# Fitting a minibinder to a MerR-type domain

An arginine projects from a helix of the target, an HTH merR-type domain-containing protein from Actinomycetes, and meets both acidic and aromatic side chains of a 68-residue minibinder. All structures and outcomes here are computed predictions about that interface, not measurements.

Target sequence: MKIGDAAATLGIAAHVLRHWESLGLLVPARSSSGHRNYDDQTLDHARMIRTLQRAGLSLDQIRRIARGDHDDKTALIDGKRAEIHDRVELLRAADRFLAHIVTCRHAVLADCPDCAHFLTHQYRPDRTVVAGAEAAMQQ

Starting binder: SERLERLKEEYQDRIEDIKEDILENHPLADESRVKNLAKDHREAIEFAEDEEELKDMKDDEEELKELV

Predicted starting complex, target first:
């Protein structure tokens, strides 16, 4: 199919597909008239690129995975998985904290012992989550 | 055309503004994912061939905003 039809089928804009071609991530065949021809294999490859991108990989990292070096691929994937695991734990802690806020009856959240416990034990001692909670309370 | 190139720059600037807003106002956002996606969208805009294709840029902006 032509690039415009491929874009509609994939839900990926044609200018994005052309960008991926320019990076060597997609190599669609050319028809005898010189048009791009997106076959089923090329569509599946584009879906894979979008999936990896949605998992948080940069296009440069996706190119390195596609090059087939097993050690580079393993290091990139393991590093991304570690980042994802850390973020899942952070988001779970935030979810538990918000669930507690729904049940908390204190006028000032900082005066609630359970809220104070969440601030000291569920979040890392960096300032990222505490700063966000403090800003929200001052609005 | 000159109009097309000006529109590309306008959309690239909007993507940059959305990225900066996310990084400033959403401390739990995945910073590397936001930066990578914004870069990818800004670069892809250069490959738009006409103004009709730039109408799809609202989808790119929404994808970036969904990271928060």
């Amino acid at each position: 199919m032509k690039i415009g039809d491929a874009a509609a089928t994939l839900g990926i804009a044609a200018h994005v597909l052309r960008h991926w071609e320019s990076l060597g991530l997609l190599v669609p065949a050319r028809s005898s008239s010189g048009h791009r021809n997106y076959d089923d294999q090329t569509l599946d490859h584009a879906r894979m690129i979008r999936t990896l991108q949605r998992a948080g990989l940069s296009l440069d990292q996706i190119r390195r995975i596609a090059r087939g070096d097993h050690d580079d691929k393993t290091a990139l994937i393991d590093g991304k998985r570690a980042e994802i695991h850390d973020r899942v734990e952070l988001l779970r802690a935030a979810d538990r904290f918000l669930a507690h806020i729904v049940t908390c009856r204190h006028a000032v959240l900082a005066d609630c012992p359970d809220c104070a416990h969440f601030l000291t034990h569920q979040y890392r001692p960096d300032r990222t989550v505490v700063a966000g909670a403090e800003a929200a309370m001052q609005q | 055309s000159e109009r097309l190139e000006r529109l590309k720059e306008e959309y690239q600037d909007r993507i940059e503004d959305i990225k900066e807003d996310i990084l400033e106002n959403h401390p739990l956002a995945d910073e590397s994912r936001v930066k990578n996606l914004a870069k990818d969208h800004r670069e892809a805009i250069e490959f738009a061939e006409d103004e009709e294709e730039l109408k799809d840029m609202k989808d790119d902006e929404e994808e970036l905003k969904e990271l928060v």

Every mutation is in the binder. Each mutant is made from and compared with the current lead, initially the starting binder.

## 1. A44W

A44, on binder helix 2, rests against target V16 and H19. Would A44W bind better or worse than the current lead?

Far worse, by prediction. No reliable binding arrangement emerges, probably because tryptophan cannot fit a space that suits a methyl group.

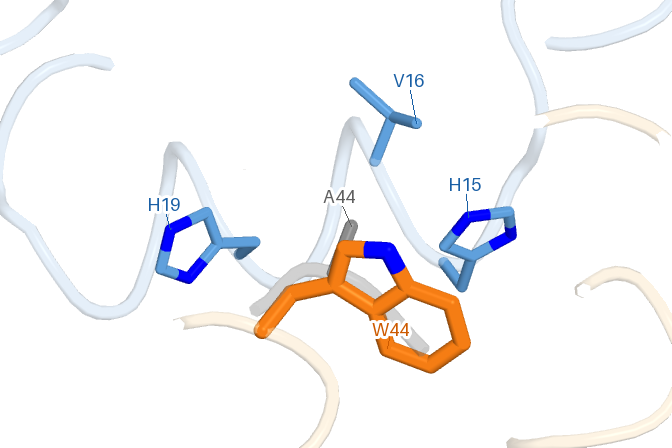
A44W near target H15, V16 and H19, with the old side chain gray, the new one orange and target residues blue. Only one of the repeated predictions is pictured each time, with dashes for its possible hydrogen bonds; a bond that most other predictions lack is treated as absent in the text.

## 2. A29G

Binder loop residue A29 only grazes target R87. Is A29G an improvement?

No, it is a predicted step backward. Glycine still grazes R87. Binder R33 gains contact with target A55 and binder E63 pairs with target R54, while binder D60 loses its hydrogen bond to target H15. These mixed changes explain little, though a floppier loop may contribute.

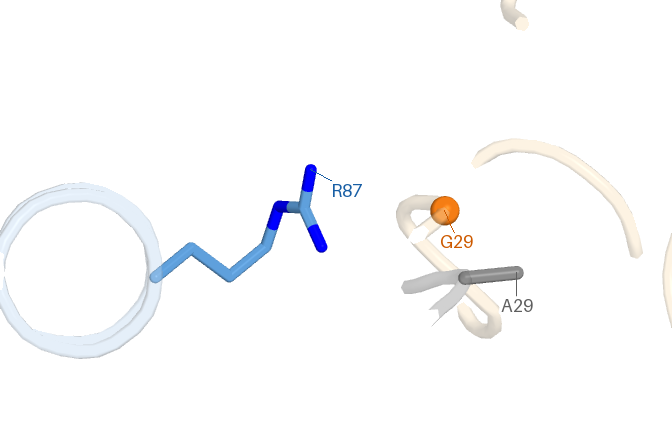
A29G beside target R87.

## 3. D40E

D40, on binder helix 2, hydrogen-bonds to target Q53 and touches L59. With D40E, is binding tightened or loosened?

Greatly loosened, the prediction suggests, and the binder cannot be placed with confidence. Since the charge is unchanged, the extra length is the likely problem.

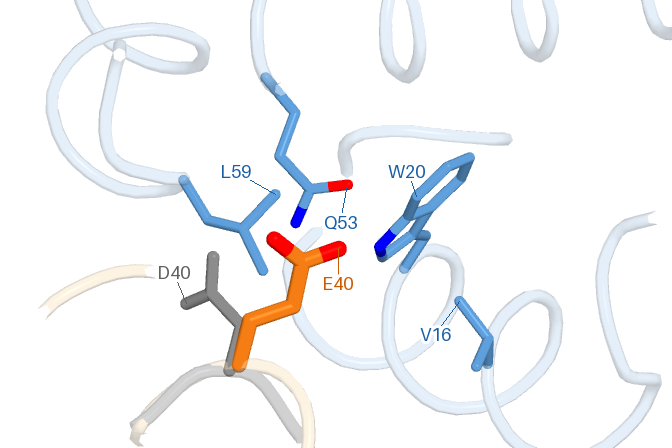
D40E overlaid on the current lead's pose, with target V16, W20, Q53 and L59.

## 4. E43N+E49S

Binder E43, on helix 2, touches target H19, while binder loop residue E49 forms a salt bridge with target R18. Does E43N+E49S lose affinity?

Yes, predicted affinity falls sharply, and no convincing complex forms. Losing the charge beside R18 is a plausible cause, but the mutations' effects cannot be separated.

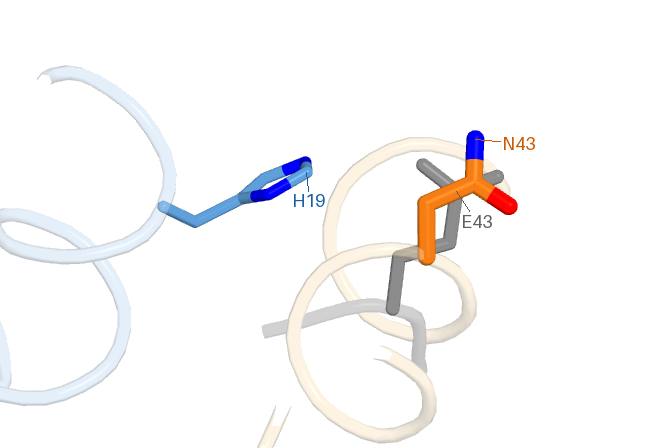
E43N beside target H19.

## 5. E49M

Binder E49 both lies against target R18 and pairs with its charge. Would E49M bind better or worse?

Much worse, as modelled, with no dependable pose. Methionine offers a long side chain without a charge, so packing alone seems unable to replace the salt bridge.

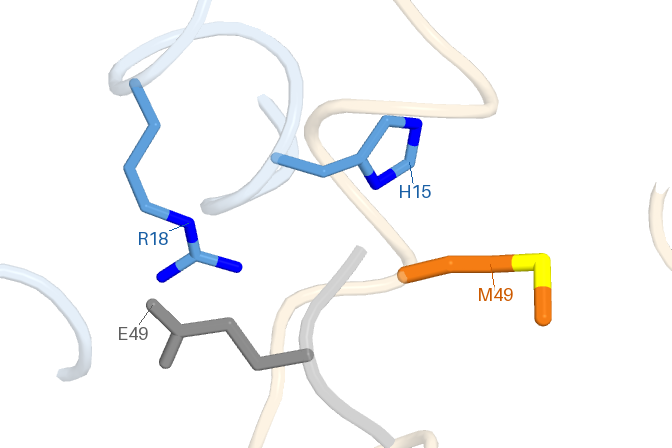
E49M overlaid on the current lead's pose, with target H15 and R18.

## 6. R33D+D40L

On binder helix 2, R33 hydrogen-bonds to the backbone of target R54, and D40 meets target Q53 and L59. Does R33D+D40L improve on the current lead?

No, it is a large computed step backward, and the binder's placement becomes uncertain. Leucine's side chain cannot hydrogen-bond to Q53, and aspartate lacks arginine's reach and donor groups. Either change could be responsible.

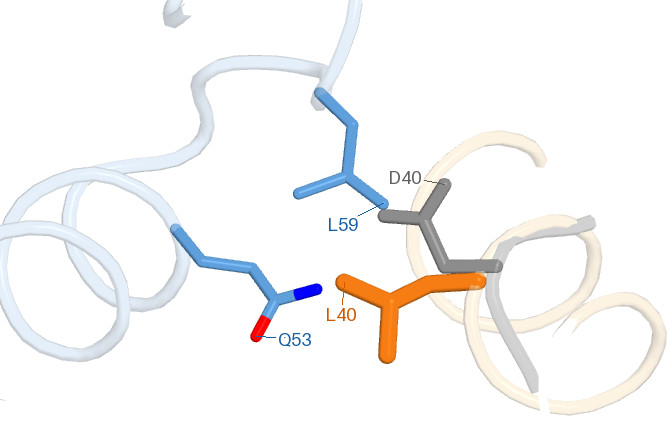
D40L overlaid on the current lead's pose, with target Q53 and L59.

## 7. D60Y

D60, on binder helix 3, hydrogen-bonds to target H15. Does D60Y tighten or loosen binding?

Seemingly neither, in the prediction. Tyrosine keeps the hydrogen bond and leans on H15, which binder A48 now touches too. Position 60 apparently accepts bulk and needs no negative charge.

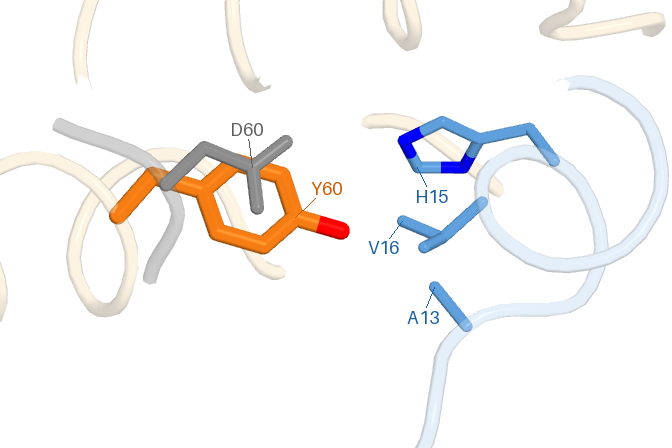
D60Y with target A13, H15 and V16.

## 8. E43M

Binder E43 lies against target H19 from helix 2. Does E43M lose affinity?

Yes, predicted affinity drops. Methionine still touches H19, so the contacts do not explain the loss. A charged side chain may suit this spot better than a greasy one.

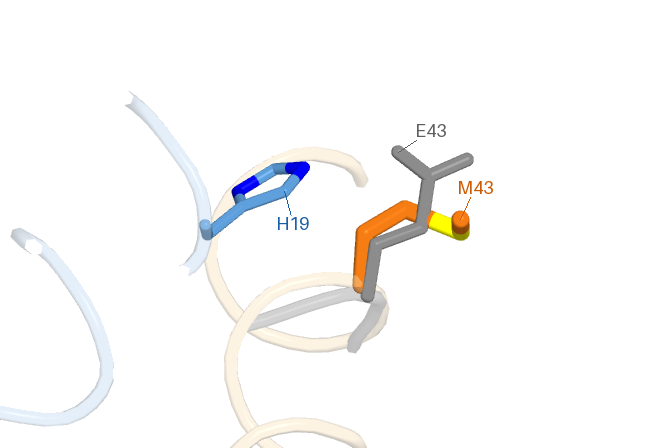
E43M beside target H19.

## 9. D56P

D56, on binder helix 3, touches target A13. Would D56P bind better or worse?

Neither; it is predicted to be about the same and is not kept. Proline retains the A13 contact, and binder A48 reaches target H15. Binder E31 and E63 gain salt bridges to target R127 and R50 respectively, while binder D30 loses its bridge to target R87. The gains may offset that loss and any helix strain.

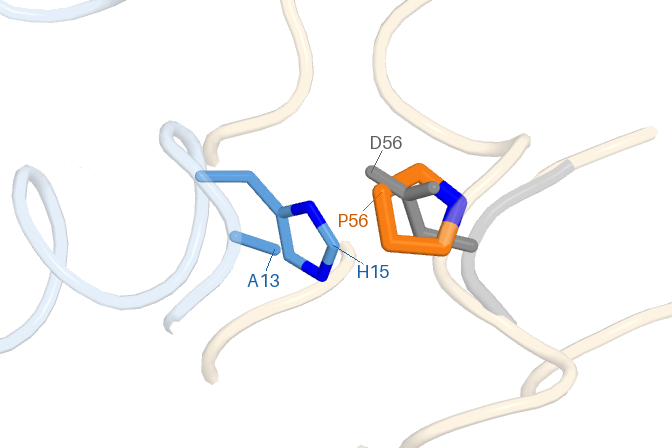
D56P with target A13 and H15.

## 10. R33H

From helix 2, binder R33 hydrogen-bonds to the backbone of target R54. Is R33H an improvement?

Yes, a predicted improvement, and it becomes the current lead. Histidine bonds to the backbone of target Q53 instead and nestles against R54 and G56, so its compact ring probably fits more closely. Binder E63 also pairs with target R50, though that bridge accompanies D56P without a net gain.

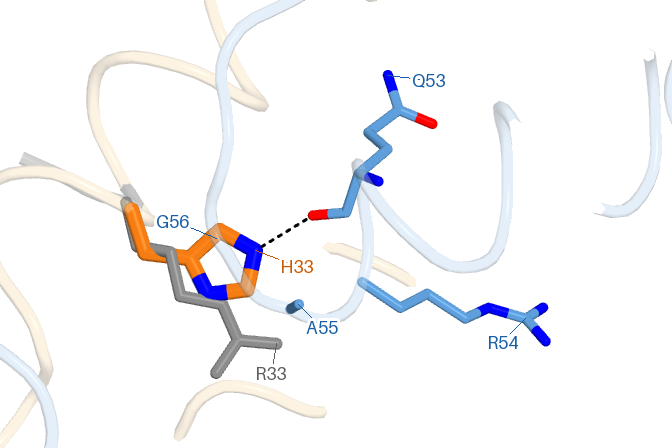
R33H with target Q53, R54, A55 and G56.

## 11. I45D

I45, on binder helix 2, just brushes target H15. With I45D, is binding tightened or loosened?

Loosened severely, as computed, with no trustworthy complex. So slight a contact hardly accounts for this. Isoleucine may support the binder's own fold, which a charge could disrupt.

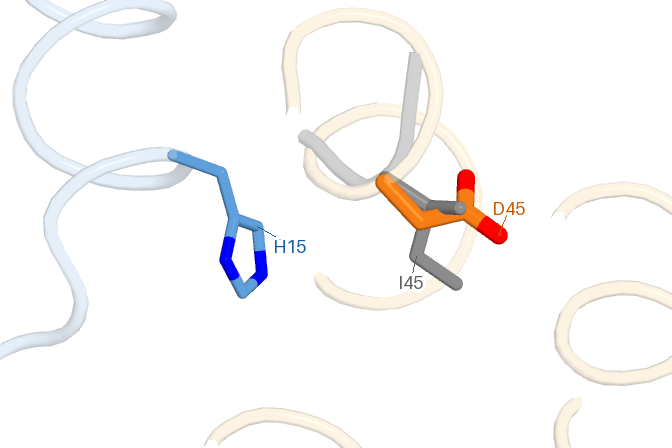
I45D overlaid on the current lead's pose, with target H15.

## 12. E53S

E53, on binder helix 3, forms a salt bridge with target R18. Does E53S cost affinity?

Yes, the predicted loss is large. Serine makes no bridge and only skims target H15. Binder E49 alone appears insufficient to satisfy the arginine.

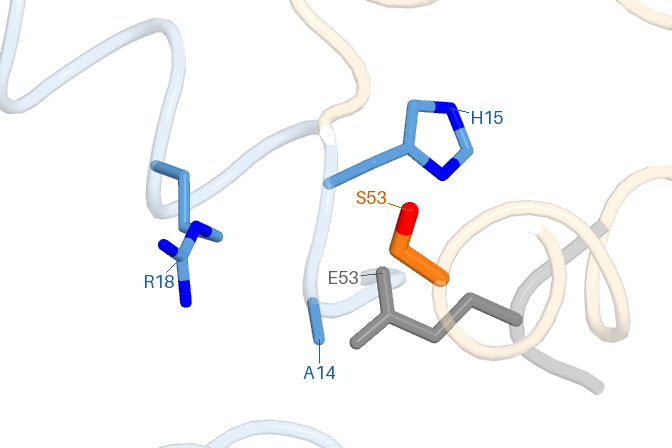
E53S with target A14, H15 and R18.

## 13. F47H

F47, on binder helix 2, sits among target H15, R18, H19 and S22, and its backbone hydrogen-bonds to R18. Would F47H bind better or worse?

Far worse, by prediction, and the binder finds no clear seat. Histidine's smaller, more polar ring probably covers this patch poorly.

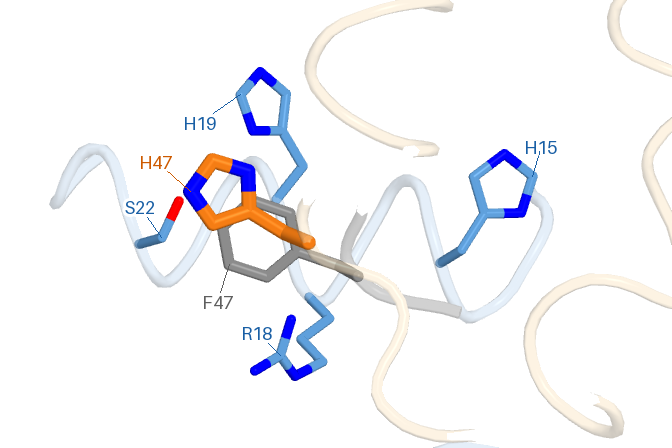
F47H among target H15, R18, H19 and S22.

## 14. F47L+D60E

Binder F47 spans target H15, R18, H19 and S22, while binder D60 hydrogen-bonds to H15. Is F47L+D60E an improvement?

No, it is a modelled step backward. Leucine keeps the backbone bond and the packing with R18 and H19, but loses H15 and S22. Glutamate preserves the bond to H15. Reduced coverage at position 47 is the likelier cause, although neither mutation is tested alone.

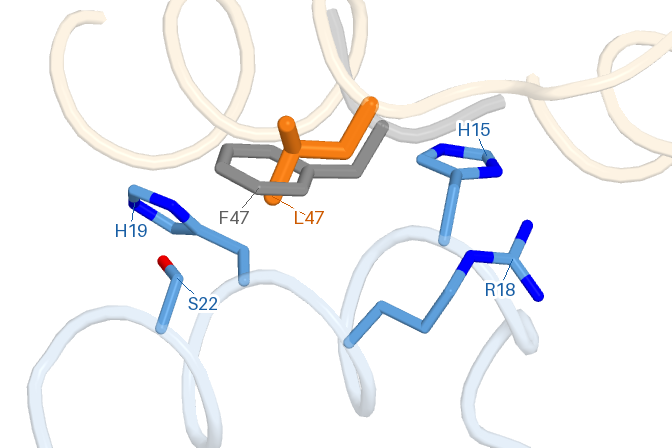
F47L among target H15, R18, H19 and S22.

## 15. E10K+D60S

E10, on binder helix 1, makes no lasting target contact, while binder D60 hydrogen-bonds to target H15. Does E10K+D60S tighten or loosen binding?

It tightens predicted binding, and both mutations join the current lead. Neither new residue touches the target consistently, and binder D56 leaves target A13, so the contacts do not explain the gain. Neither mutation can take sole credit, but the H15 hydrogen bond looks dispensable.

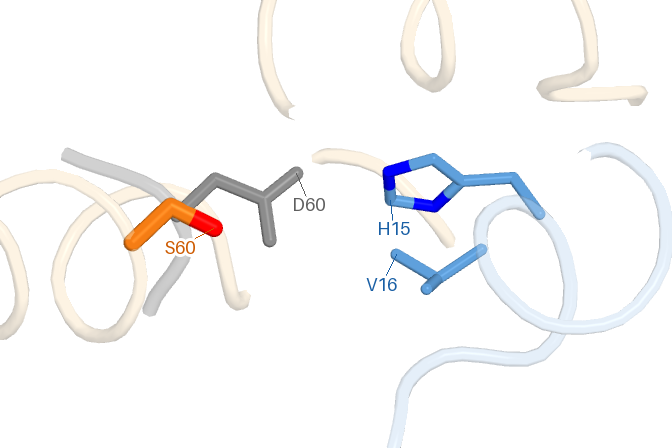
D60S with target H15 and V16.

## 16. A48E+E49M

In the binder loop after helix 2, A48 touches target H15 and E49 pairs with target R18. Does A48E+E49M lose affinity?

Yes, heavily, according to the prediction, and no credible pose remains. E49M alone does the same to the starting binder, so it may suffice here. Moving the acid one position earlier brings no rescue.

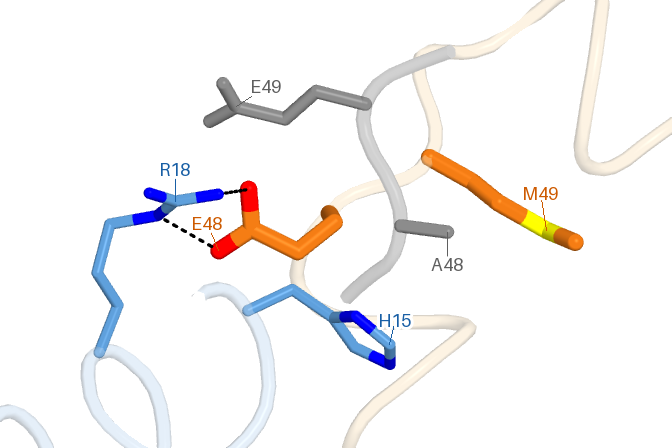
A48E+E49M with target H15 and R18.

## 17. A48I

Binder loop residue A48 rests against target H15. Would A48I bind better or worse?

Better, as predicted, and it becomes the current lead. Isoleucine stays against H15, and binder D56 regains target A13. The larger hydrophobic side chain probably covers the histidine ring more fully.

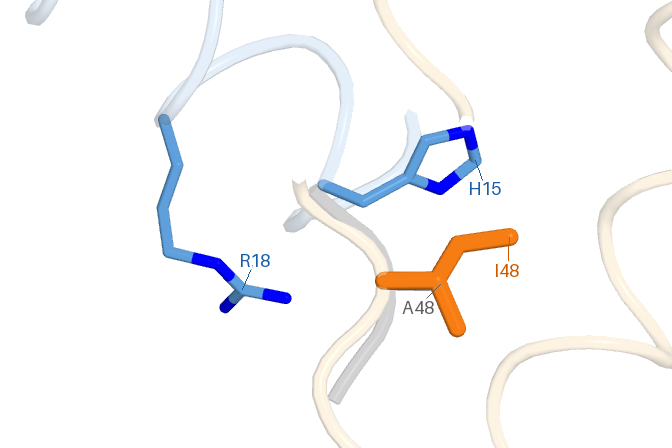
A48I with target H15 and R18.

## 18. N36R+F47M

On binder helix 2, N36 hydrogen-bonds to the backbone of target G56 and touches S58, while F47 covers target H15, R18, H19 and S22. Is N36R+F47M an improvement?

No, it is a major predicted setback, with no well-defined complex. Arginine may crowd the target loop, and methionine lacks phenylalanine's flat face. Their separate contributions are unknown.

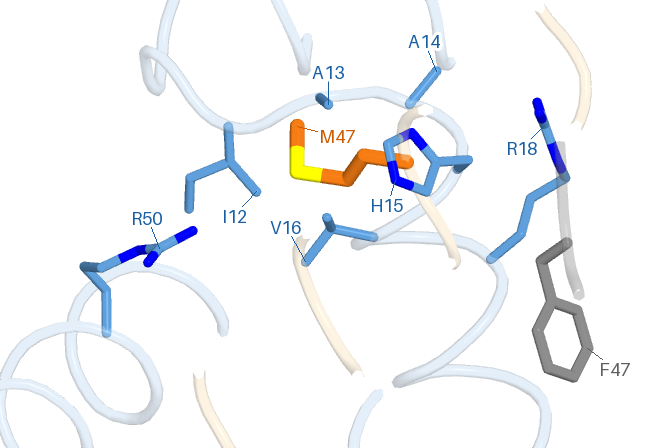
F47M overlaid on the current lead's pose, with target residues including H15, V16, R18 and R50.

## 19. L37Y+D40Q

On binder helix 2, L37 touches target Q53, while D40 hydrogen-bonds to Q53 and meets target L59. With L37Y+D40Q, is binding tightened or loosened?

Greatly loosened, as modelled. Tyrosine still touches Q53, and glutamine keeps aspartate's contacts while adding packing against Q53 and a bond to the backbone of target L57. However, the binder shifts, separating its L28, D30 and S32 from target L90, R87 and E83 respectively. Added bulk at either position may lever that end away.

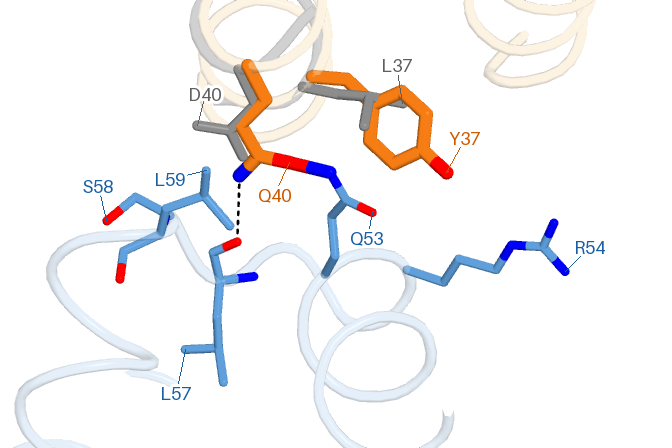
L37Y+D40Q with target Q53, R54, L57, S58 and L59.

## What this target wants

The best design overall carries E10K+R33H+A48I+D60S. It is predicted to bind far better than the start, with a confidently modelled interface.

Final binder: SERLERLKEKYQDRIEDIKEDILENHPLADESHVKNLAKDHREAIEFIEDEEELKDMKDSEEELKELV

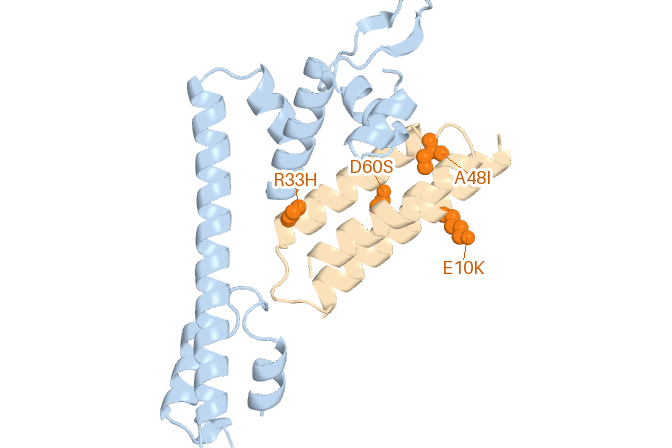
The final complex, with the target pale blue, the binder pale orange and side chains that differ from the start as orange spheres.

Around target H15, R18 and H19, the predictions favor phenylalanine at binder position 47 and glutamates at 49 and 53 to pair with the arginine. They also favor a small residue at 44, hydrophobic isoleucine at 48 and glutamate at 43.

Along target Q53 to L59, they favor compact hydrogen-bonding side chains: histidine at binder position 33 and aspartate at 40. Binder N36 and L37 seem worth keeping, though each is changed only alongside another mutation, as do the contacts of binder L28, D30 and S32. Binder positions 56 and 60 are more forgiving.

The predictions argue against adding bulk at binder positions 40 or 44, removing the acids at 49 or 53, or replacing the phenyl ring at 47. They also disfavor glycine at 29 and aspartate at 45, even though the original residues there scarcely meet the target.